The binder covers a stretch of β-strands on the Veg protein of Bacillota, together with part of the loop near its C-terminus. The strands mix hydrophobic side chains with arginines and threonines, while the loop is rich in acidic residues.

Target sequence: MNQMEMIKRELEQYIGKRVILRANKGRKRFVTRFGEIKAVYPSLFVVEVENGDEMTTSSYTYSDVLTSTVAVTVIDEEIEFEDVQII

Starting nanobody (VHH) sequence: EVQLVESGGGLVQPGGSLTLSCAASGSIFDILVWAWYRQAPGKKRELVAGILSDGSAVYMDSVKGRFTISRDNAKNSVYLQMNSLRAEDTAVYYCAAFTGTSLRNSYWGQGTLVTVSS

Predicted structure:
């Protein structure tokens, strides 16, 4: 099982859970938002992200997690803040 | 060394209010996320509320409208105002702090007990 499939399987366990999403916007700028994992598909996953009083939907590939373009940390349950990425 | 110290827990009747406080000691800076968690007897620890450095907050559904999280960056502190308390809010409440650009740098308090009972 490759690392992208492992990431996909990890994210599937957390559908519906609260997360902190950190996205690299280039030039070492990071945007940090609260969100929720909404769906996991064969080639991408979908997060619902809080931006002020609005909710927006973003999608990312599993390669985005592998390359640290996005980091997802589950904050909703007994587990400590953990990224789903493999570092 | 950084330590988080919770205070404000206690015994309160249903419908009552409490304010929890948590302060970071030492030279901790750039706290990106403050959060409150709780753990009731026999249950898993769960997120109650979290707040980002820009003031954006998230709440678990059962406390929305009753609890308010706030932070005071100058005092390196986080607060949880708990109103309209119910028996199911009984738990040990923990504060947590996440620093820097890495959310893996976490600090946790020792917990403060909140008991809601007649």
């Amino acid at each position: 099982m490759n690392q992208m499939e492992m990431i996909k399987r990890e994210l599937e366990q957390y559908i519906g859970k609260r997360v902190i999403l950190r996205a690299n916007k280039g030039r070492k700028r990071f945007v940090t938002r609260f969100g929720e994992i909404k769906a996991v598909y064969p080639s991408l996953f979908v997060v619902e992200v809080e931006n002020g009083d609005e909710m927006t939907t973003s999608s990312y590939t599993y390669s985005d997690v592998l390359t640290s373009t996005v980091a997802v940390t589950v904050i909703d349950e007994e587990i400590e803040f953990e990224d789903v990425q493999i570092i | 060394e950084v330590q988080l110290v919770e205070s404000g827990g206690g015994l309160v009747q249903p419908g009552g209010s409490l304010t929890l406080s948590c302060a970071a000691s030492g030279s901790i800076f750039d706290i990106l996320v403050w959060a409150w968690y709780r753990q009731a007897p026999g249950k898993k620890r769960e997120l109650v509320a979290g707040i980002l450095s820009d003031g954006s907050a998230v709440y678990m559904d059962s406390v929305k409208g009753r609890f308010t999280i706030s932070r005071d960056n100058a005092k390196n502190s986080v607060y949880l105002q708990m109103n309209s308390l119910r028996a199911e809010d009984t738990a040990v409440y923990y504060c947590a702090a996440f620093t820097g650009t890495s959310l893996r740098n976490s600090y946790w308090g020792q917990g403060t007990l909140v008991t809601v009972s007649s």

All structures here are predicted, and every binding outcome is computed from them rather than measured. Numbering runs sequentially along each chain and follows no antibody scheme.

At the start, the nanobody's CDR loops rest on target strand residues including I20, R22, T32, R33, F34 and T73, and its framework reaches target R18, I75, E78 and F81. Each trial modifies the best design so far, called the parent.

## Trial 1: S102P

Binder S102, in CDR3, has no lasting contact with the target. Per the model, the swap to proline probably leaves recognition intact, and the parent is retained. The variant cannot be placed reliably on the target, so contacts offer no explanation.

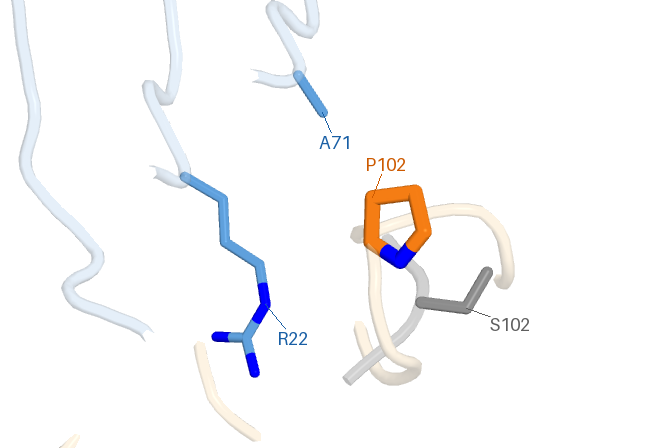
S102P near target R22 and A71, with the old side chain in gray, the new one in orange and target residues in blue. In every panel, a dashed line is a polar contact in that particular model; only those that persist from model to model count as bonds in the text.

## Trial 2: V58N and R104S

V58 in CDR2 lies against target F34, and R104 in CDR3 grazes target D83. With both swaps, predicted binding goes up, and this variant becomes the parent.

N58 stays against F34 and adds hydrogen bonds to target R18 and E50, while the backbone of binder L47 also bonds to R18. S104 makes no persistent contact. An amide plausibly suits the charged surroundings of F34, although neither swap is tested alone.

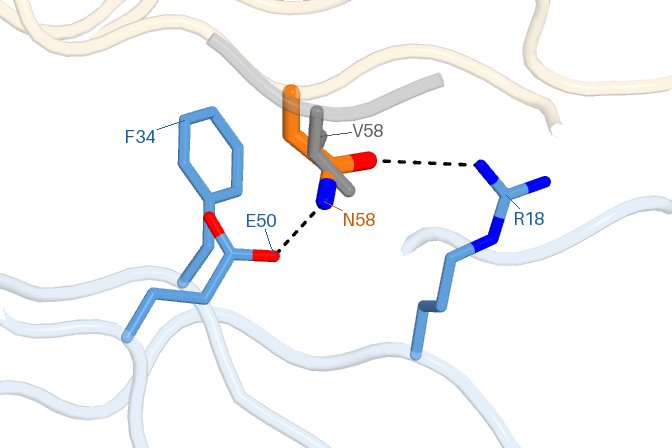
V58N with target R18, F34 and E50.

## Trial 3: N58D

Aspartate replaces the asparagine that bonds to target R18 and E50 and touches F34. Under N58D, modelled affinity moves sharply downward, and no dependable pose emerges. The two side chains are similar in shape, but aspartate lacks the amide's hydrogen-bond donor and would bring a negative charge beside E50, which may explain the loss.

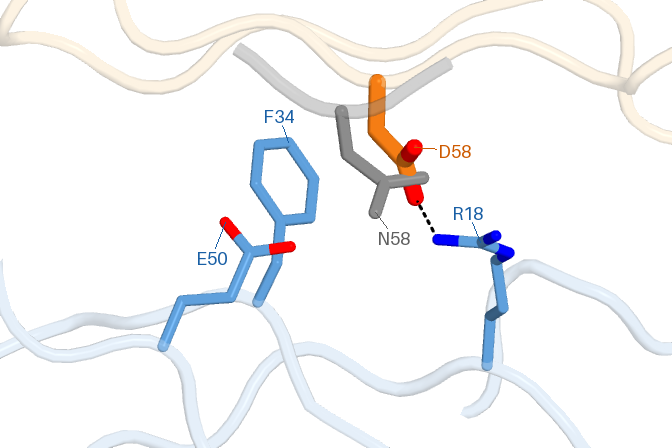
N58D with target R18, F34 and E50.

## Trial 4: Y59S

In the parent, Y59 of CDR2 only brushes target R18. It would seem that Y59S leaves predicted affinity lower. Serine brushes R18 too, but the binder shifts, losing the bond from its L47 backbone to R18 and bringing its R45 against target I79. The tyrosine may help set the binder's orientation indirectly.

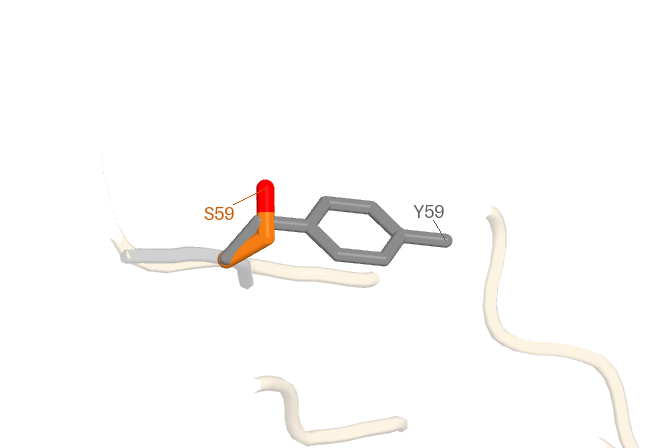
Y59S, with no target residue close enough to be drawn.

## Trial 5: L52Y

L52 in CDR2 lies across target T32, R33 and F34. Per the model, the swap to tyrosine severely impairs recognition. No reliable pose is found, but a likely reason is that the larger, rigid ring cannot fit where leucine meets the strand.

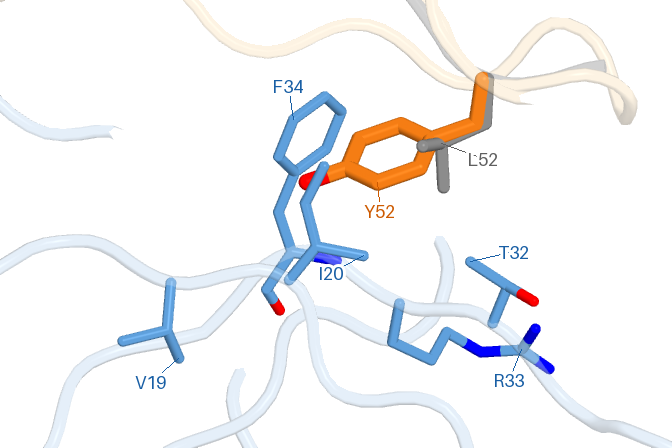
L52Y laid onto the parent's pose, with target V19, I20, T32, R33 and F34.

## Trial 6: T101N and S102N

In the parent's CDR3, T101 touches target F30 and bonds through its backbone to target R22, while S102 now has a backbone hydrogen bond to target T73. With asparagine at both positions, predicted binding stays put, and the parent stands. N102 preserves the T73 bond, whereas N101 merely skims R22, suggesting that the threonine's contacts are dispensable or that the swaps offset each other.

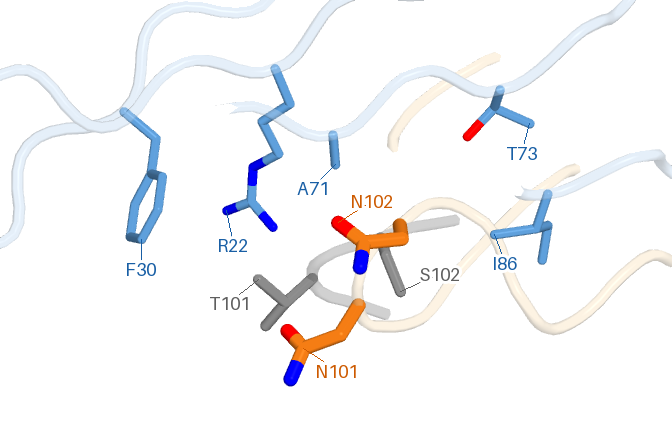
T101N and S102N near target R22, F30, A71 and T73.

## Trial 7: L52V and S102Q

This trial shortens the leucine resting on target T32, R33 and F34 and lengthens the serine whose backbone bonds to target T73. Under the pair, computed affinity moves far downward, and the binder's position becomes uncertain. Valine may be too short to span the strand, but its effect cannot be separated from that of the glutamine.

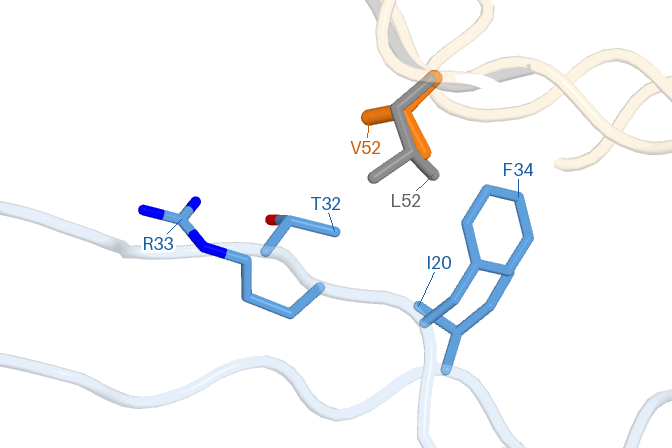
L52V laid onto the parent's pose, with target I20, T32, R33 and F34.

## Trial 8: L52N

Here the leucine covering target T32, R33 and F34 gives way to a polar residue of similar size. It would seem that L52N leaves predicted affinity much lower. There is no trustworthy pose to inspect, but burying an amide without hydrogen-bond partners is costly, so size alone is probably not enough here.

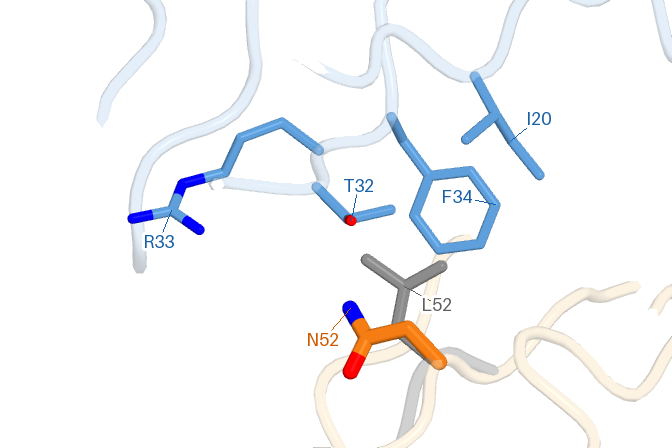
L52N superimposed on the parent's pose, beside target I20, T32, R33 and F34.

## Trial 9: T101W

Binder T101 touches target F30 and makes a backbone hydrogen bond to target R22. Per the model, T101W probably leaves recognition unchanged, and the swap is not carried forward. Tryptophan keeps the bond and spreads over target R22, A23, N24, F30 and A71. The wider contact brings no evident benefit, which suggests that this patch contributes little.

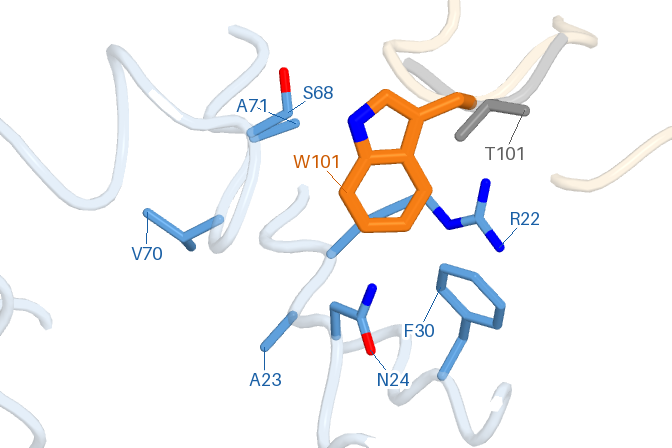
T101W among target R22, A23, N24, F30 and A71.

## Trial 10: L52D

The swap puts a carboxylate where binder L52 meets target T32, R33 and F34. What happens to predicted binding is that it drops steeply, with no credible pose remaining. Although R33 might seem to offer a salt bridge, the cost of losing nonpolar contact and stripping water from a charge probably dominates.

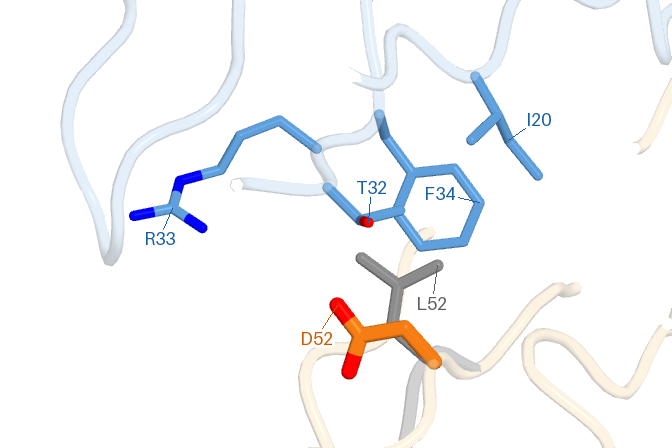
L52D laid onto the parent's pose, with target I20, T32, R33 and F34.

## Trial 11: V33L

V33 in CDR1 rests on target I20 in the parent. Under V33L, modelled affinity moves upward, and the variant becomes the parent.

L33 contacts target F34 instead, while binder L52 picks up I20 and binder L32 settles against target T32. Binder T101 trades its hydrogen bond to target R22 for a packing contact. The longer side chain appears to help the neighbouring leucines fit around the hydrophobic part of the strands.

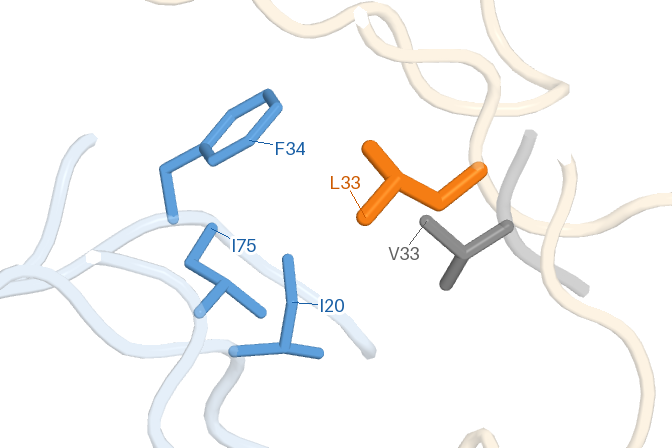
V33L with target I20, F34 and I75.

## Trial 12: S102N

In the new parent, S102 of CDR3 makes only glancing contact with target T73. It would seem that S102N leaves predicted affinity higher, and the swap joins the parent.

N102 restores the backbone hydrogen bond to T73, perhaps by favouring a suitable loop conformation. This could explain the neutral result in trial 6, where serine already made that bond, although T101N complicates the comparison.

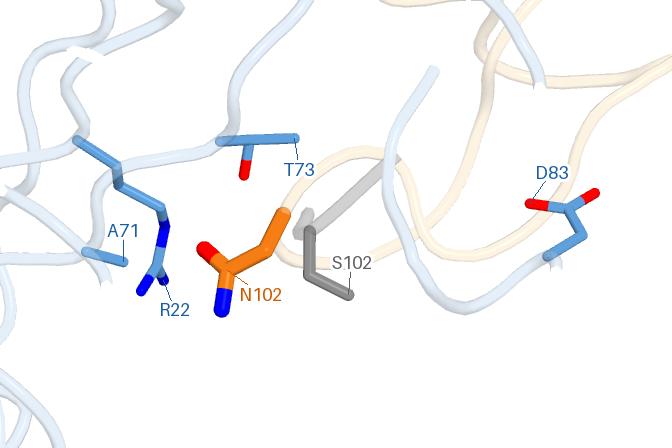
S102N with target R22, A71, T73 and D83.

## Trial 13: S56I

S56 in CDR2 just reaches target F34. Per the model, the swap to isoleucine impairs recognition. I56 lies against target R33 and F34, so the contacts alone do not explain the decline. A bulky, β-branched residue may strain this part of the loop.

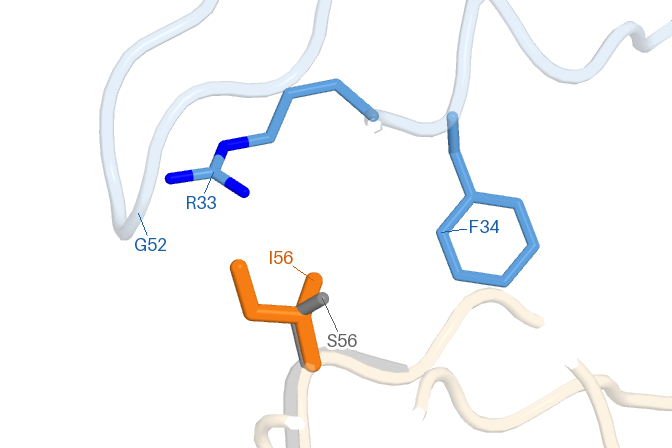
S56I with target R33, F34 and G52.

## Trial 14: F98L

F98 in CDR3 has no persistent target contact in this parent. With F98L, predicted binding goes down. Leucine lightly touches target I75 and F81, but binder N102 loses its bond to target T73 and binder L103 leaves target I20. The phenylalanine may therefore support CDR3 from within the nanobody.

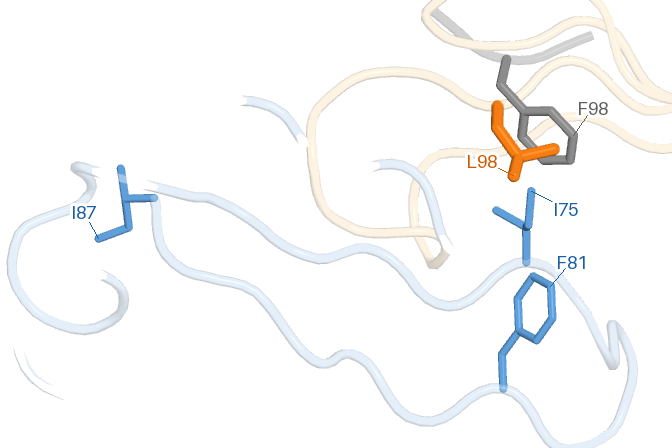
F98L with target I75, F81 and I87.

## Trial 15: S106F

S106, further along CDR3, also lacks a stable partner on the target. Under S106F, computed affinity probably moves downward, and the parent is kept.

F106 lands on target T73 and the pose shifts, bringing binder F98 onto target I20 and T73, and binder L32 onto target R22. Binder L52 and L103 both lose I20, and the N102 bond to T73 disappears. The new contacts seem to displace more useful ones.

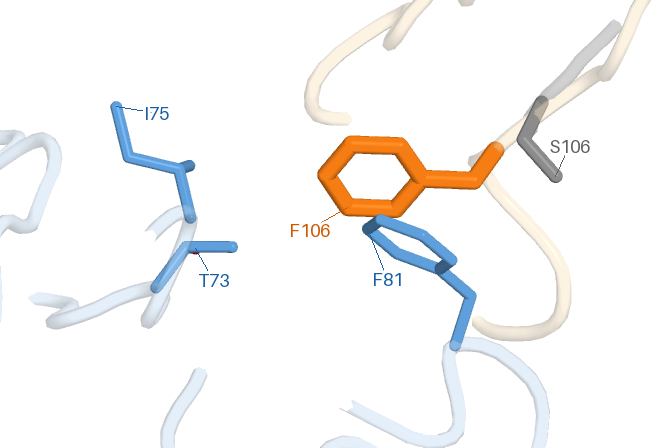
S106F with target T73, I75 and F81.

## Trial 16: F98T

A small polar residue replaces binder F98, which has no regular target contact. It would seem that F98T leaves modelled affinity lower.

Threonine finds no partner either, yet the binder moves. Its L33 gains target I20 and its Y37 engages target D76 and I79, while its L47 loses target R18 and its N102 loses the T73 bond. This again points to a structural role for the ring.

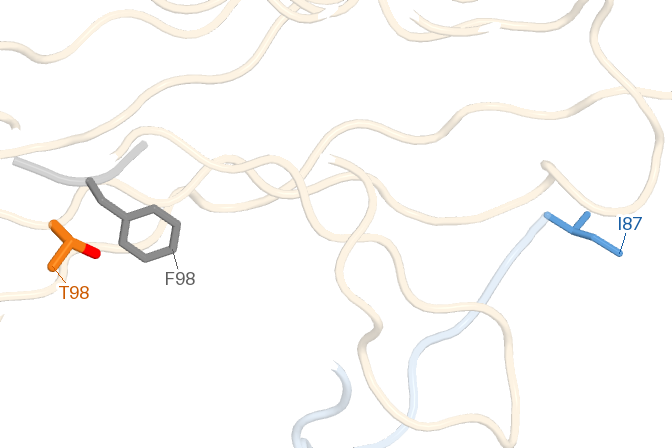
F98T with target I87.

## Trial 17: F98L and N105D

Neither of these CDR3 residues consistently touches the target in the parent. Per the model, the two swaps together impair recognition.

In a shifted pose, L98 meets target I20 while D105 stays unengaged. Binder L32 gains target R22, the backbone bond to target T73 passes from N102 to T101, and binder L52 and L103 lose I20. F98L is unfavourable alone and may account for the decline, which N105D does not reverse.

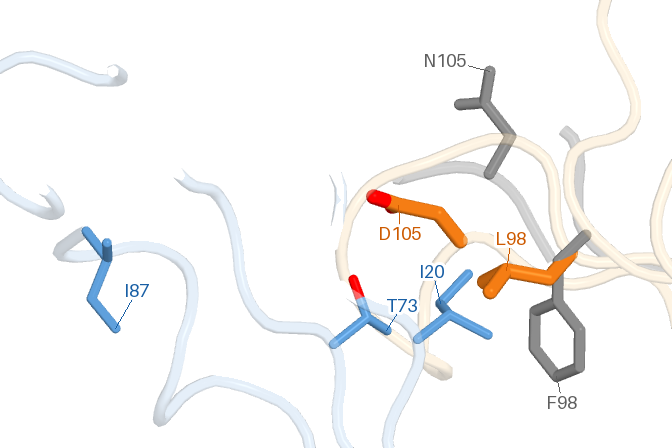
F98L and N105D with target I20, T73 and I87.

## Trial 18: L52N

This swap returns in a parent whose L52 touches target I20 as well as T32, R33 and F34. What happens to predicted binding is that it falls a long way, and the variant has no well-defined pose. As in trial 8, an amide seems a poor substitute for leucine's nonpolar surface.

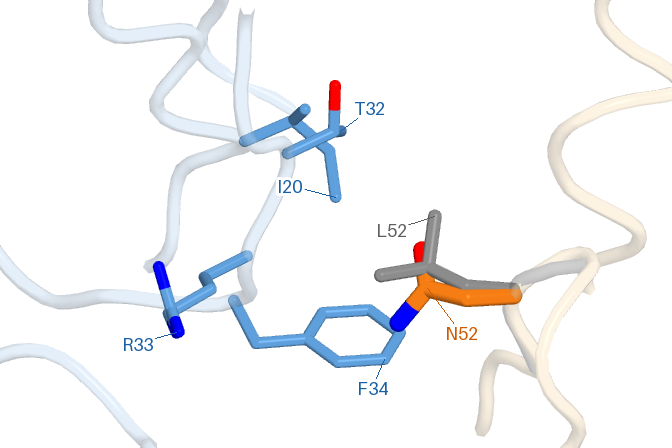
L52N laid onto the parent's pose, with target I20, T32, R33 and F34.

## The resulting design

The best design is the parent established in trial 12, which carries V33L, V58N, S102N and R104S. It is predicted to bind far better than the starting nanobody, with moderate confidence in the modelled interface.

Final sequence: EVQLVESGGGLVQPGGSLTLSCAASGSIFDILLWAWYRQAPGKKRELVAGILSDGSANYMDSVKGRFTISRDNAKNSVYLQMNSLRAEDTAVYYCAAFTGTNLSNSYWGQGTLVTVSS

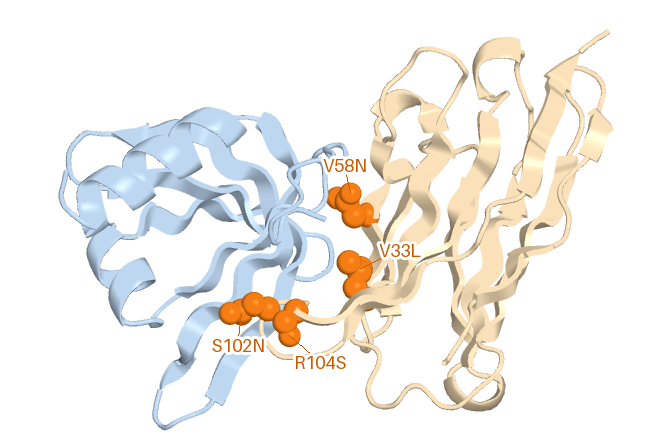
The final complex, with the target in pale blue, the binder in pale orange and side chains that differ from the start as orange spheres.

The predictions favour a cluster of binder leucines over target I20, T32, R33 and F34. L52 is central, since every variant that replaces it fares much worse. Leucine is preferred to valine at binder position 33, and L32 and L103 complete the cluster.

Around it, the predictions favour neutral hydrogen-bonding residues: an amide at binder position 58 to link target R18 and E50, and asparagine at 102, with its backbone bond to target T73. The framework extends the interface, with Y37 and L47 at target I75, L47 also at target R18, and K44 against target E78. Binder Y59 and F98 are best kept aromatic despite their scant direct contact.

The changes to avoid, on these predictions, are polar, charged or aromatic residues at binder position 52, an acid at 58, and hydrophobic bulk at 56 and probably at 106. Covering more of the target, as tryptophan does at 101, does not by itself raise the expected affinity.